# An antibody Fv against a bacterial CsbD family protein

The starting design was an Fv seated on a largely helical surface of a bacterial CsbD family protein, mostly through its heavy chain. All structures and binding effects here were predicted, not measured.

Target: MNWDQIKGSWKQMQGEAKKRWGKLTDDEVTQLEGNRDKLVGSVQEKYGIAREQAEREVDEWAADRG

Starting Fv, numbered sequentially along each chain: VH: QVQLVQSGAEVKKPGASVKVSCKASGYLFDAYVMNWMRQAPGQGLEWMGWIVIDEDTAKYADKFQGRVTFTLDTSISTAYMELSRLRSDDTAVYYCARSLSPGRQPDYWGQGTLVTVSS VL: DVVMTQSPLSLPVTLGQPASISCRSSQSLLDSNGKTLLHWYLQKPGQSPQLLIYKVSNRFSGVPDRFSGSGSGTDFTLKISRVEAEDVGVYYCMQTLQVPYTFGQGTKLEIK

Predicted complex (target, then binder):
């Protein structure tokens, strides 16, 4: 999926994102609204990793959706 | 850069056990699955099973059930495969490879660990 | 178990020529989400397998666009539009629909 498709389907995808990044709370996942940059920032912050690594992992997850 | 580094080659006698390590770097180890495959000399690839790291839950191919155990040390981002009651036809190169989820393709592979079982 | 059958098992090719490798599964590889869980790997001499193509037709990161995959149901094809010397090795198809995950026998590509 591309990010426009993910954003449009975010209510359906929240469970998958929460399972993937278990350190994110349900409220945090809901507030992301399928925004790539917000998800990358939240993963980066919660896992204490470099942004480049978070971007790679978020983009890998997105590419596998659909 | 995703990297999987495996422990060195081992020589074992029939009946012994072997434990191969796979140390991961460059990604969130806990958020992925680790697969284990093997390849006998001159032969094709054989899937042995996977472990879902954050659940600490393994699935083994029936052929290896009862002889193989997958374990983890998440503090050092390392997965282990232990194969017991070795016999000569267990001689193979053993590989770890990560995947995003169960049922997804192994993408990055370790360099392989040769295990030789001989009397 | 899902049986994966490759053909040919040996594939000598002239540099710069196209190559085509077939993989057939004993059952459909379509999952409940409409994805077909068929993947292709290259194992170069003395190296670990490397992912080339996943879910039939998606090139993995860093894989040249001369590699393409196609197929559906039970019949799949890997194509190399122009073979280069670095393409030498054994090609495997793999299914991840059902445990145990299974590989084809391998196709050894050589430059003649």
């Amino acid at each position: 999926m591309n990010w426009d498709q993910i954003k449009g389907s975010w209510k359906q995808m929240q469970g998958e994102a929460k399972k993937r990044w278990g350190k994110l709370t349900d409220d945090e996942v809901t507030q992301l609204e399928g925004n790539r940059d917000k998800l990358v920032g939240s993963v980066q912050e919660k896992y204490g990793i470099a942004r480049e690594q978070a971007e790679r992992e978020v983009d890998e997850w997105a590419a596998d959706r659909g | 850069q995703v990297q999987l580094v495996q422990s060195g080659a081992e020589v074992k006698k029939p009946g012994a056990s072997v434990k191969v390590s796979c140390k991961a770097s460059g990604y969130l180890f806990d958020a992925y699955v680790m697969n284990w495959m093997r390849q006998a000399p001159g032969q094709g690839l054989e899937w042995m099973g996977w472990i879902v790291i954050d659940e600490d839950t393994a699935k083994y191919a029936d052929k290896f059930q009862g002889r193989v155990t997958f374990t983890l040390d998440t503090s050092i981002s390392t997965a282990y495969m232990e194969l017991s009651r070795l016999r000569s036809d267990d001689t193979a190169v053993y590989y770890c490879a990560r995947s995003l989820s169960p049922g997804r393709q192994p993408d990055y592979w370790g360099q392989g660990t040769l295990v030789t079982v001989s009397s | 178990d899902v049986v994966m059958t490759q053909s040919p098992l040996s594939l000598p090719v002239t540099l710069g020529q196209p190559a085509s490798i077939s993989c057939r599964s004993s059952q459909s590889l379509l999952d409940s989400n409409g994805k077909t869980l068929l993947h292709w790997y290259l194992q170069k001499p003395g190296q670990s397998p490397q992912l080339l193509i996943y879910k039939v037709s998606n090139r993995f990161s860093g894989v040249p666009d001369r590699f393409s995959g196609s197929g559906s149901g039970t019949d799949f094809t890997l194509k190399i539009s122009r073979v280069e010397a670095e393409d030498v090795g054994v090609y495997y198809c793999m299914q991840t629909l059902q445990v145990p995950y299974t590989f084809g026998q391998g196709t050894k590509l050589e430059i003649k």

CDR-H1 lay across target Tyr47, Ile49 and Glu57 and reached Arg20. CDR-H3 presented arginines to target Glu60 and Asp64, while the light chain met the target's C-terminal end.

## The heavy-chain loops and the light-chain rim

The first step combined heavy-chain Gly26→Asp and Asp54→Lys. Gly26 had hydrogen-bonded through its backbone to target Arg56, and Asp54 had no stable partner. Predicted binding rose, and this variant became the incumbent, the design on which further replacements were made. Asp26 kept the backbone bond, while Lys54 bonded to the backbone of target Lys19. Lysine's long, hydrogen-donating side chain plausibly helped, although neither replacement was tested alone.

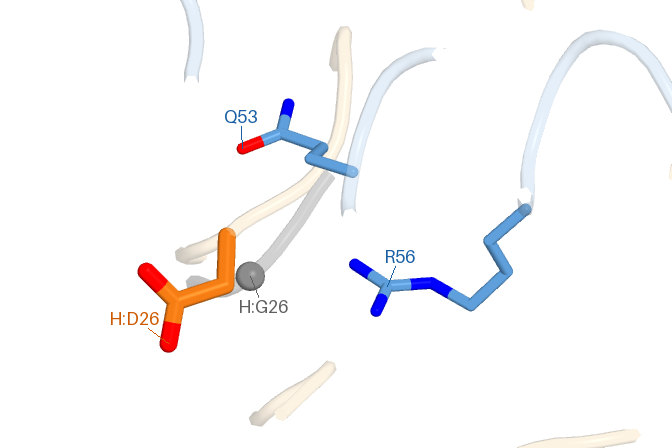
Heavy-chain Gly26→Asp near target Gln53 and Arg56, with the old residue gray, the new one orange and the target's residues blue. Only one of the repeated predictions is pictured each time, with dashes for its possible hydrogen bonds; the text goes by what most predictions agree on, which may be fewer bonds.

Next came heavy-chain Arg98→Asn and Leu100→Glu. Arg98 had formed a salt bridge with target Glu60, and Leu100 had rested against Arg20 and Asp64, its backbone bonded to Arg20. The prediction was a severe impairment. No reliable pose emerged, but removing a positive charge and adding a negative one probably suited this acidic patch poorly.

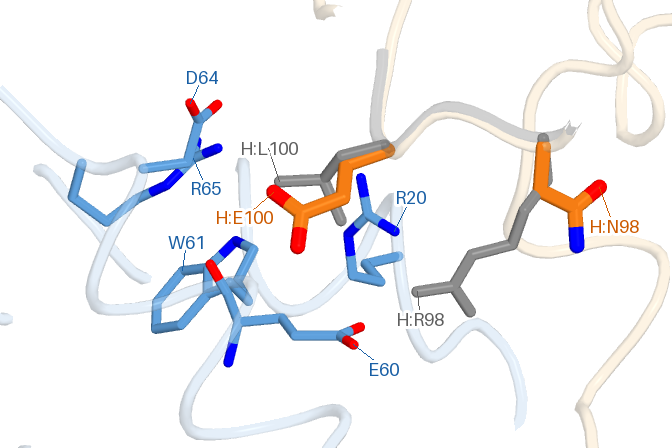
Heavy-chain Arg98→Asn and Leu100→Glu, overlaid on the earlier pose, with target Arg20, Glu60 and Asp64.

Heavy-chain Tyr27→His was paired with light-chain Lys35→Gly. The tyrosine had only grazed target Gln53 and Glu57, and the lysine Gly66. Computed affinity fell far below the incumbent's. The variant could not be placed with confidence, and such light contacts did not explain the loss.

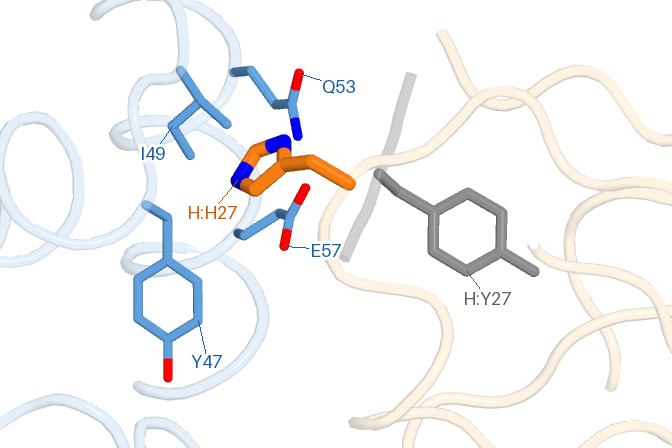
Heavy-chain Tyr27→His, overlaid on the earlier pose, with target Gln53 and Glu57.

Heavy-chain Tyr27→Lys and Leu28→Ile changed that tyrosine and its neighbour, which had nestled against target Tyr47, Ile49 and Glu57 with a backbone bond to Glu57. Binding was expected to decrease sharply. With the docking uncertain, a change in the shape of CDR-H1 was only a possible explanation.

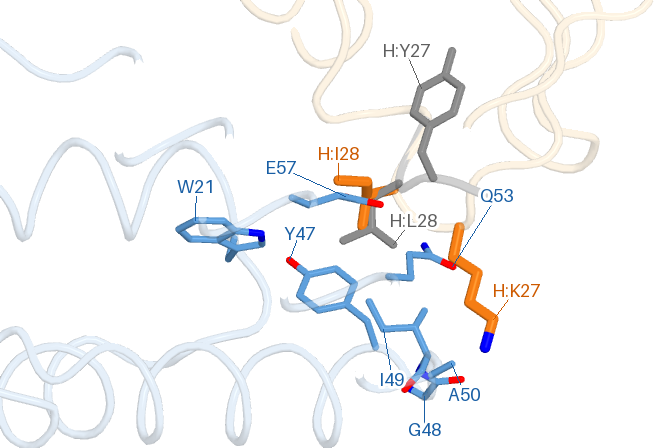
Heavy-chain Tyr27→Lys and Leu28→Ile, overlaid on the earlier pose, with target Tyr47, Ile49 and Glu57.

The following step made heavy-chain Arg104→Asn and light-chain Asn33→Pro. Arg104 had lain against target Asp64 in a salt bridge, whereas Asn33 had just brushed Gly66. Bearing both, the Fv was predicted to bind much less strongly. Its position was unresolved; asparagine could not have supplied the charge pair, and proline may also have strained CDR-L1.

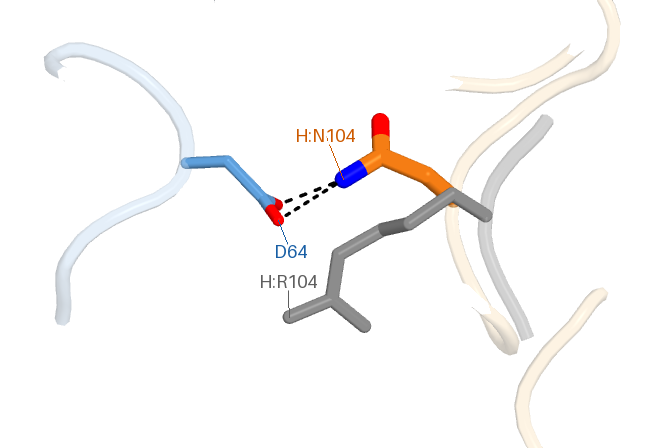
Heavy-chain Arg104→Asn beside target Asp64.

Heavy-chain Tyr32→Asn came with Ser101→Thr. Tyr32 had leaned on target Glu57 and hydrogen-bonded to Glu60, while Ser101 had bonded to Arg20. The modelled effect was a large reduction in binding, with no dependable structure. Asparagine was probably too short to stand in for the tyrosine, though threonine's extra methyl group could also have mattered.

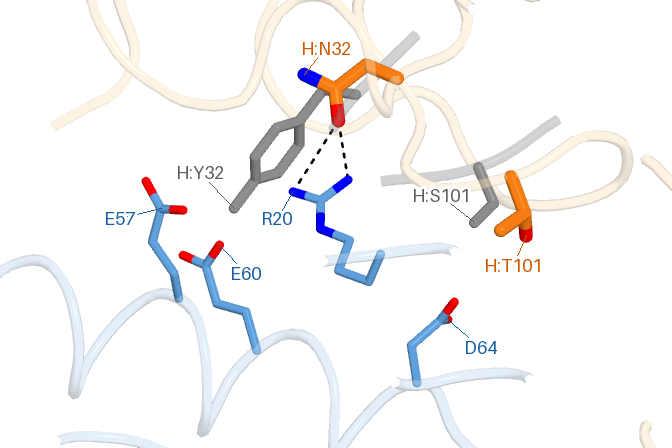
Heavy-chain Tyr32→Asn and Ser101→Thr with target Arg20, Glu57 and Glu60.

## CDR-H1 and the surface around target Glu57

Heavy-chain Leu28→Tyr and Arg104→Tyr replaced the leucine on target Tyr47 and Ile49 and the arginine paired with Asp64. Predicted binding dropped steeply. No trustworthy contacts could be read, but crowding at the first site and lost charge at the second were both plausible.

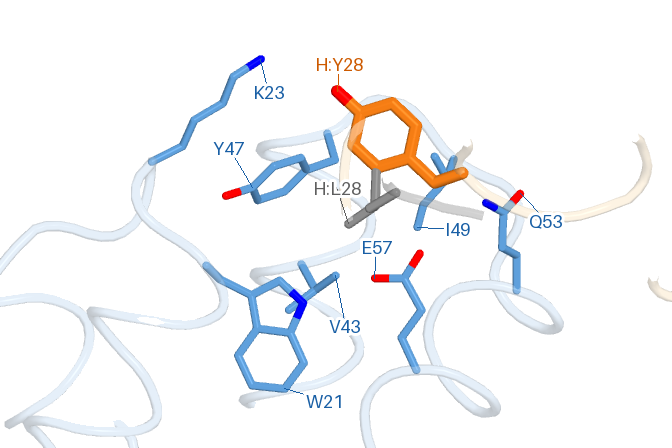
Heavy-chain Leu28→Tyr among target Trp21, Tyr47, Ile49 and Glu57.

Heavy-chain Tyr27→Asn and Leu28→Ile revisited the tyrosine skimming target Gln53 and Glu57 and the leucine on the hydrophobic patch. A major impairment was predicted, and the pose was ill defined. Like the earlier pairing here, this one both removed the aromatic ring and introduced isoleucine, so the causes could not be separated.

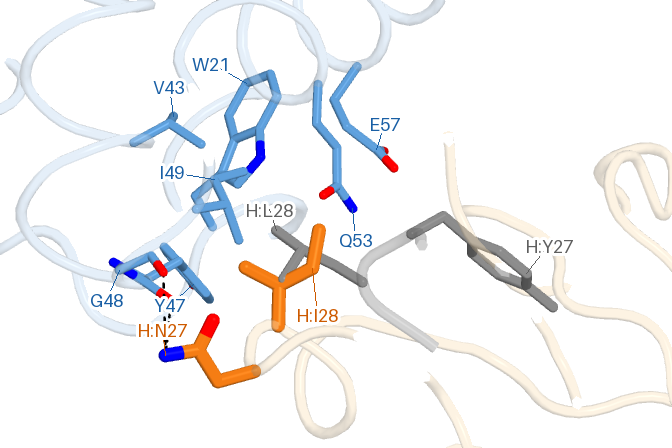
Heavy-chain Tyr27→Asn and Leu28→Ile with target Tyr47, Ile49, Gln53 and Glu57.

Heavy-chain Tyr32→Trp and Lys54→Leu altered the ring contacting target Glu57 and Glu60 and the lysine bonded to the Lys19 backbone. Modelled affinity decreased greatly relative to the incumbent. There was no settled complex to inspect, but losing the hydroxyl and the amine probably cost hydrogen bonds.

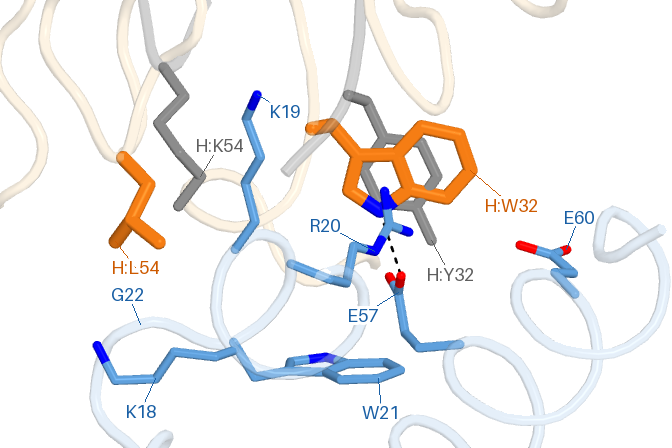
Heavy-chain Tyr32→Trp and Lys54→Leu with target Lys19, Glu57 and Glu60.

## CDR-H3 and the surrounding loops

One step joined heavy-chain Asp26→Asn and Leu100→Val with light-chain Gln98→Lys and Val99→Ile. The heavy-chain residues had made backbone bonds to target Arg56 and Arg20 respectively, with Leu100 also packed against Arg20 and Asp64. The light-chain pair had no persistent contact. Binding was expected to increase, and all four replacements entered the incumbent.

The backbone bonds survived, and Val100 packed against target Asp64 but no longer Arg20. Heavy-chain Tyr32 gained a hydrogen bond to target Glu57 and heavy-chain Ser101 to Asp64, while light-chain Lys55 lost its salt bridge to Asp64. The smaller valine may have let CDR-H3 settle differently, but its share was not isolated.

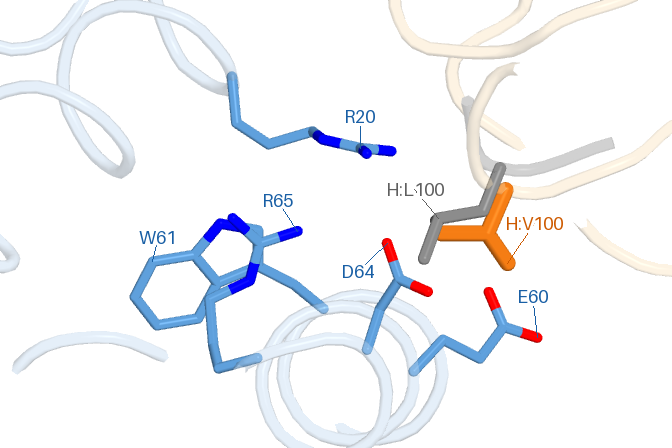
Heavy-chain Leu100→Val with target Arg20, Glu60 and Asp64.

The heavy chain then received Leu28→Phe, Tyr32→Thr, Glu55→Gln and Arg98→Leu. Leu28 had covered the hydrophobic patch, Tyr32 had bonded to target Glu57 and Glu60, Glu55 had grazed Lys19, and Arg98 had paired with Glu60. So altered, the Fv was predicted to bind far more weakly. It found no convincing orientation, perhaps because Glu60 was stripped of its partners.

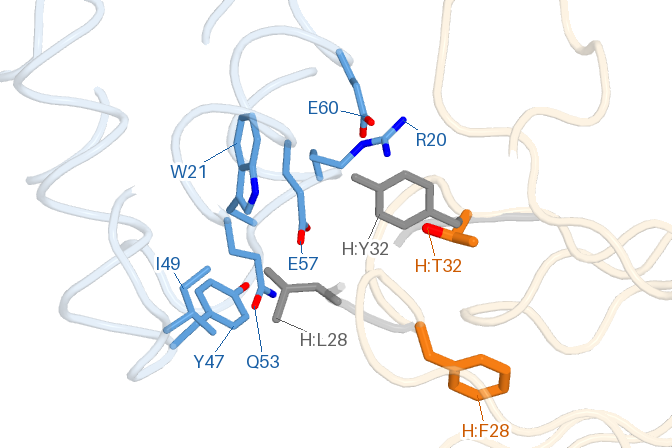
Heavy-chain Leu28→Phe and Tyr32→Thr, overlaid on the earlier pose, with target Tyr47, Ile49, Glu57 and Glu60.

Heavy-chain Asn26→Thr, Tyr32→Arg, Lys54→Glu and Arg104→Lys followed. The old residues had engaged, in order, target Arg56, Glu57 with Glu60, the backbone of Lys19 and Arg20, and Asp64. The computed effect was a large reduction in binding. The geometry was uncertain, but glutamate could not have donated lysine's hydrogen bonds, one of several possible causes.

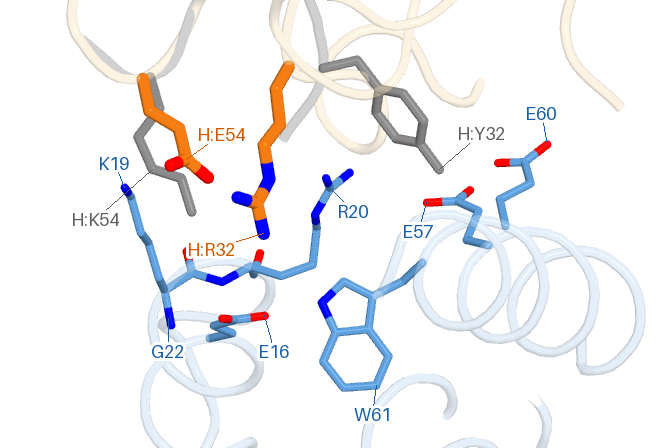
Heavy-chain Tyr32→Arg and Lys54→Glu, overlaid on the earlier pose, with target Lys19, Arg20, Glu57 and Glu60.

Another step combined heavy-chain Lys54→Asp, Ser101→Asn and Arg104→Lys with light-chain Lys35→Tyr. Lys54 had held the target backbone, Ser101 had bonded to Arg20 and Asp64, Arg104 had paired with Asp64, and Lys35 had brushed Gly66. Predicted binding dropped sharply, leaving no credible pose. Disturbed bonding around target Asp64 was a reasonable suspect, since lysine kept arginine's charge but not its shape.

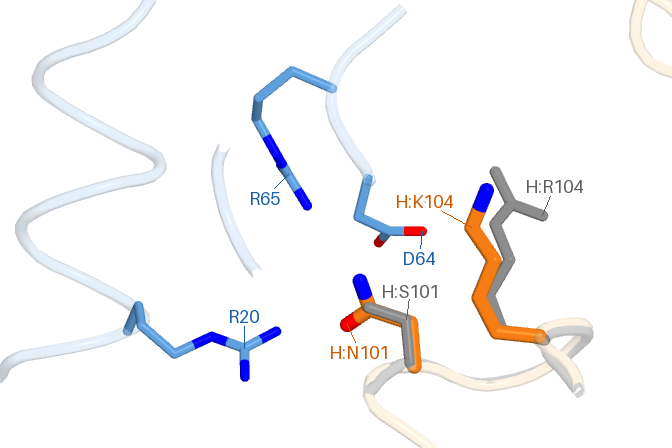
Heavy-chain Ser101→Asn and Arg104→Lys, overlaid on the earlier pose, with target Arg20 and Asp64.

## The hydrophobic patch and target Glu60

Heavy-chain Leu28→Lys and light-chain Lys55→Leu changed the leucine on target Tyr47 and Ile49 and a lysine that by then scarcely reached Ala63. The predicted result was a severe impairment. The complex was poorly defined, but putting a charge against nonpolar side chains was a likely cost.

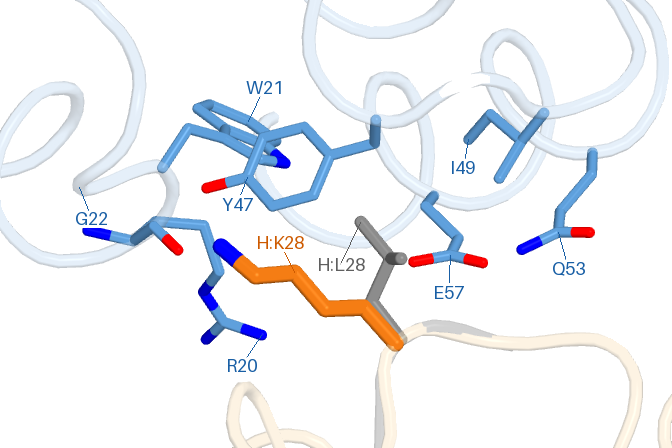
Heavy-chain Leu28→Lys, overlaid on the earlier pose, with target Tyr47, Ile49 and Glu57.

Heavy-chain Ala31→Leu accompanied Asp107→Asn. Ala31 had offered a backbone bond to target Arg20, and Asp107 had sat close to the like-charged Glu60. Computed affinity increased over the incumbent's, and both replacements were kept. Leu31 retained the backbone bond and packed against target Trp21, while Asn107 hydrogen-bonded to Glu60. Heavy-chain Lys54 lost its bond to the Arg20 backbone. Added nonpolar contact and relief of charge repulsion could each have contributed.

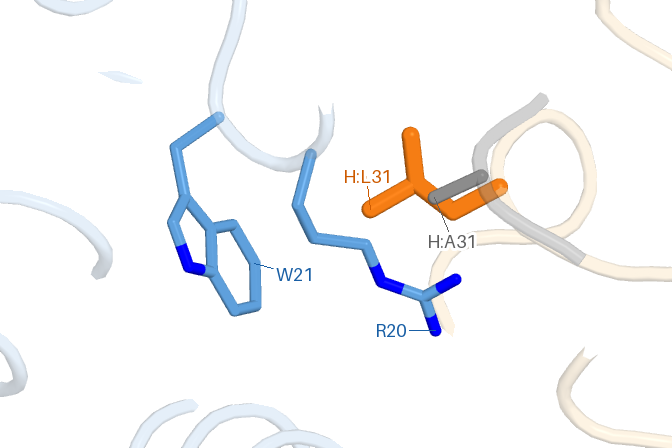
Heavy-chain Ala31→Leu beside target Arg20 and Trp21.

Heavy-chain Leu28→Ile and Arg98→Pro changed the leucine on the hydrophobic patch and the arginine bridged to target Glu60. Binding was expected to fall far below the incumbent's. Ile28 preserved leucine's contacts, but Pro98 made no lasting contact. Heavy-chain Val100 and Asn107 also let go of target Glu60, and Leu31 of Trp21, although heavy-chain Val2 now met Arg56. This pointed toward the lost salt bridge and a proline-distorted CDR-H3, without clearing isoleucine.

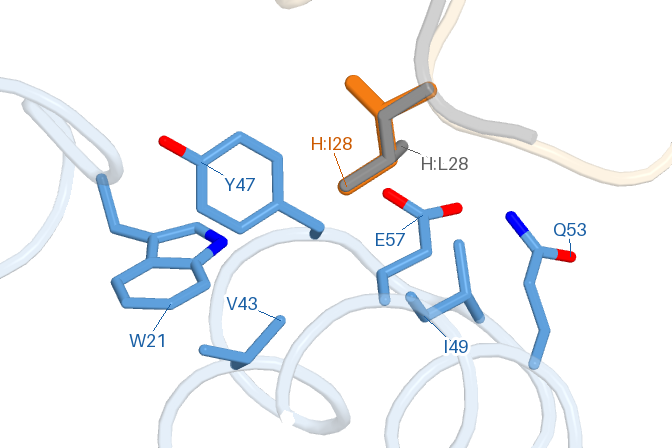
Heavy-chain Leu28→Ile among target Tyr47, Ile49 and Glu57.

## The whole interface

The best design overall: VH: QVQLVQSGAEVKKPGASVKVSCKASNYLFDLYVMNWMRQAPGQGLEWMGWIVIKEDTAKYADKFQGRVTFTLDTSISTAYMELSRLRSDDTAVYYCARSVSPGRQPNYWGQGTLVTVSS VL: DVVMTQSPLSLPVTLGQPASISCRSSQSLLDSNGKTLLHWYLQKPGQSPQLLIYKVSNRFSGVPDRFSGSGSGTDFTLKISRVEAEDVGVYYCMQTLKIPYTFGQGTKLEIK

It carried heavy-chain Gly26→Asn, Ala31→Leu, Asp54→Lys, Leu100→Val and Asp107→Asn, with light-chain Gln98→Lys and Val99→Ile. Its predicted binding was far better than the starting design's, and its interface was modelled with moderate confidence.

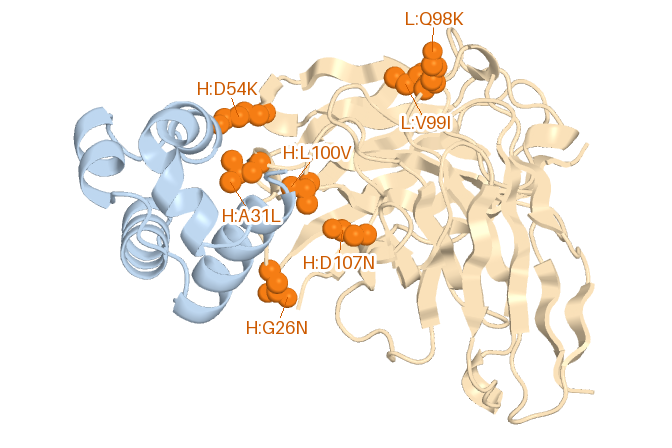
The whole final complex, with the target pale blue, the binder pale orange and side chains that differ from the start as orange spheres.

The predictions favored a heavy chain that combined nonpolar packing with partners for the target's acidic helix. Leu28 suited target Tyr47 and Ile49, Leu31 reached Trp21, and a compact Val100 lay against Glu60 and Asp64. Arg98 and Arg104 supplied salt bridges to those same acids, while the neutral hydrogen-bond donors Tyr32, Ser101 and Asn107 served target Glu57, Glu60 and Asp64 between them. Lysine at heavy-chain position 54 also belonged to every improved design.

The predictions disfavored variants that put acidic residues facing that helix, gave up either arginine or the tyrosines at heavy-chain 27 and 32, or exchanged heavy-chain Leu28 for a charged, aromatic or β-branched side chain. Because every step changed several residues, these preferences were inferred from combinations.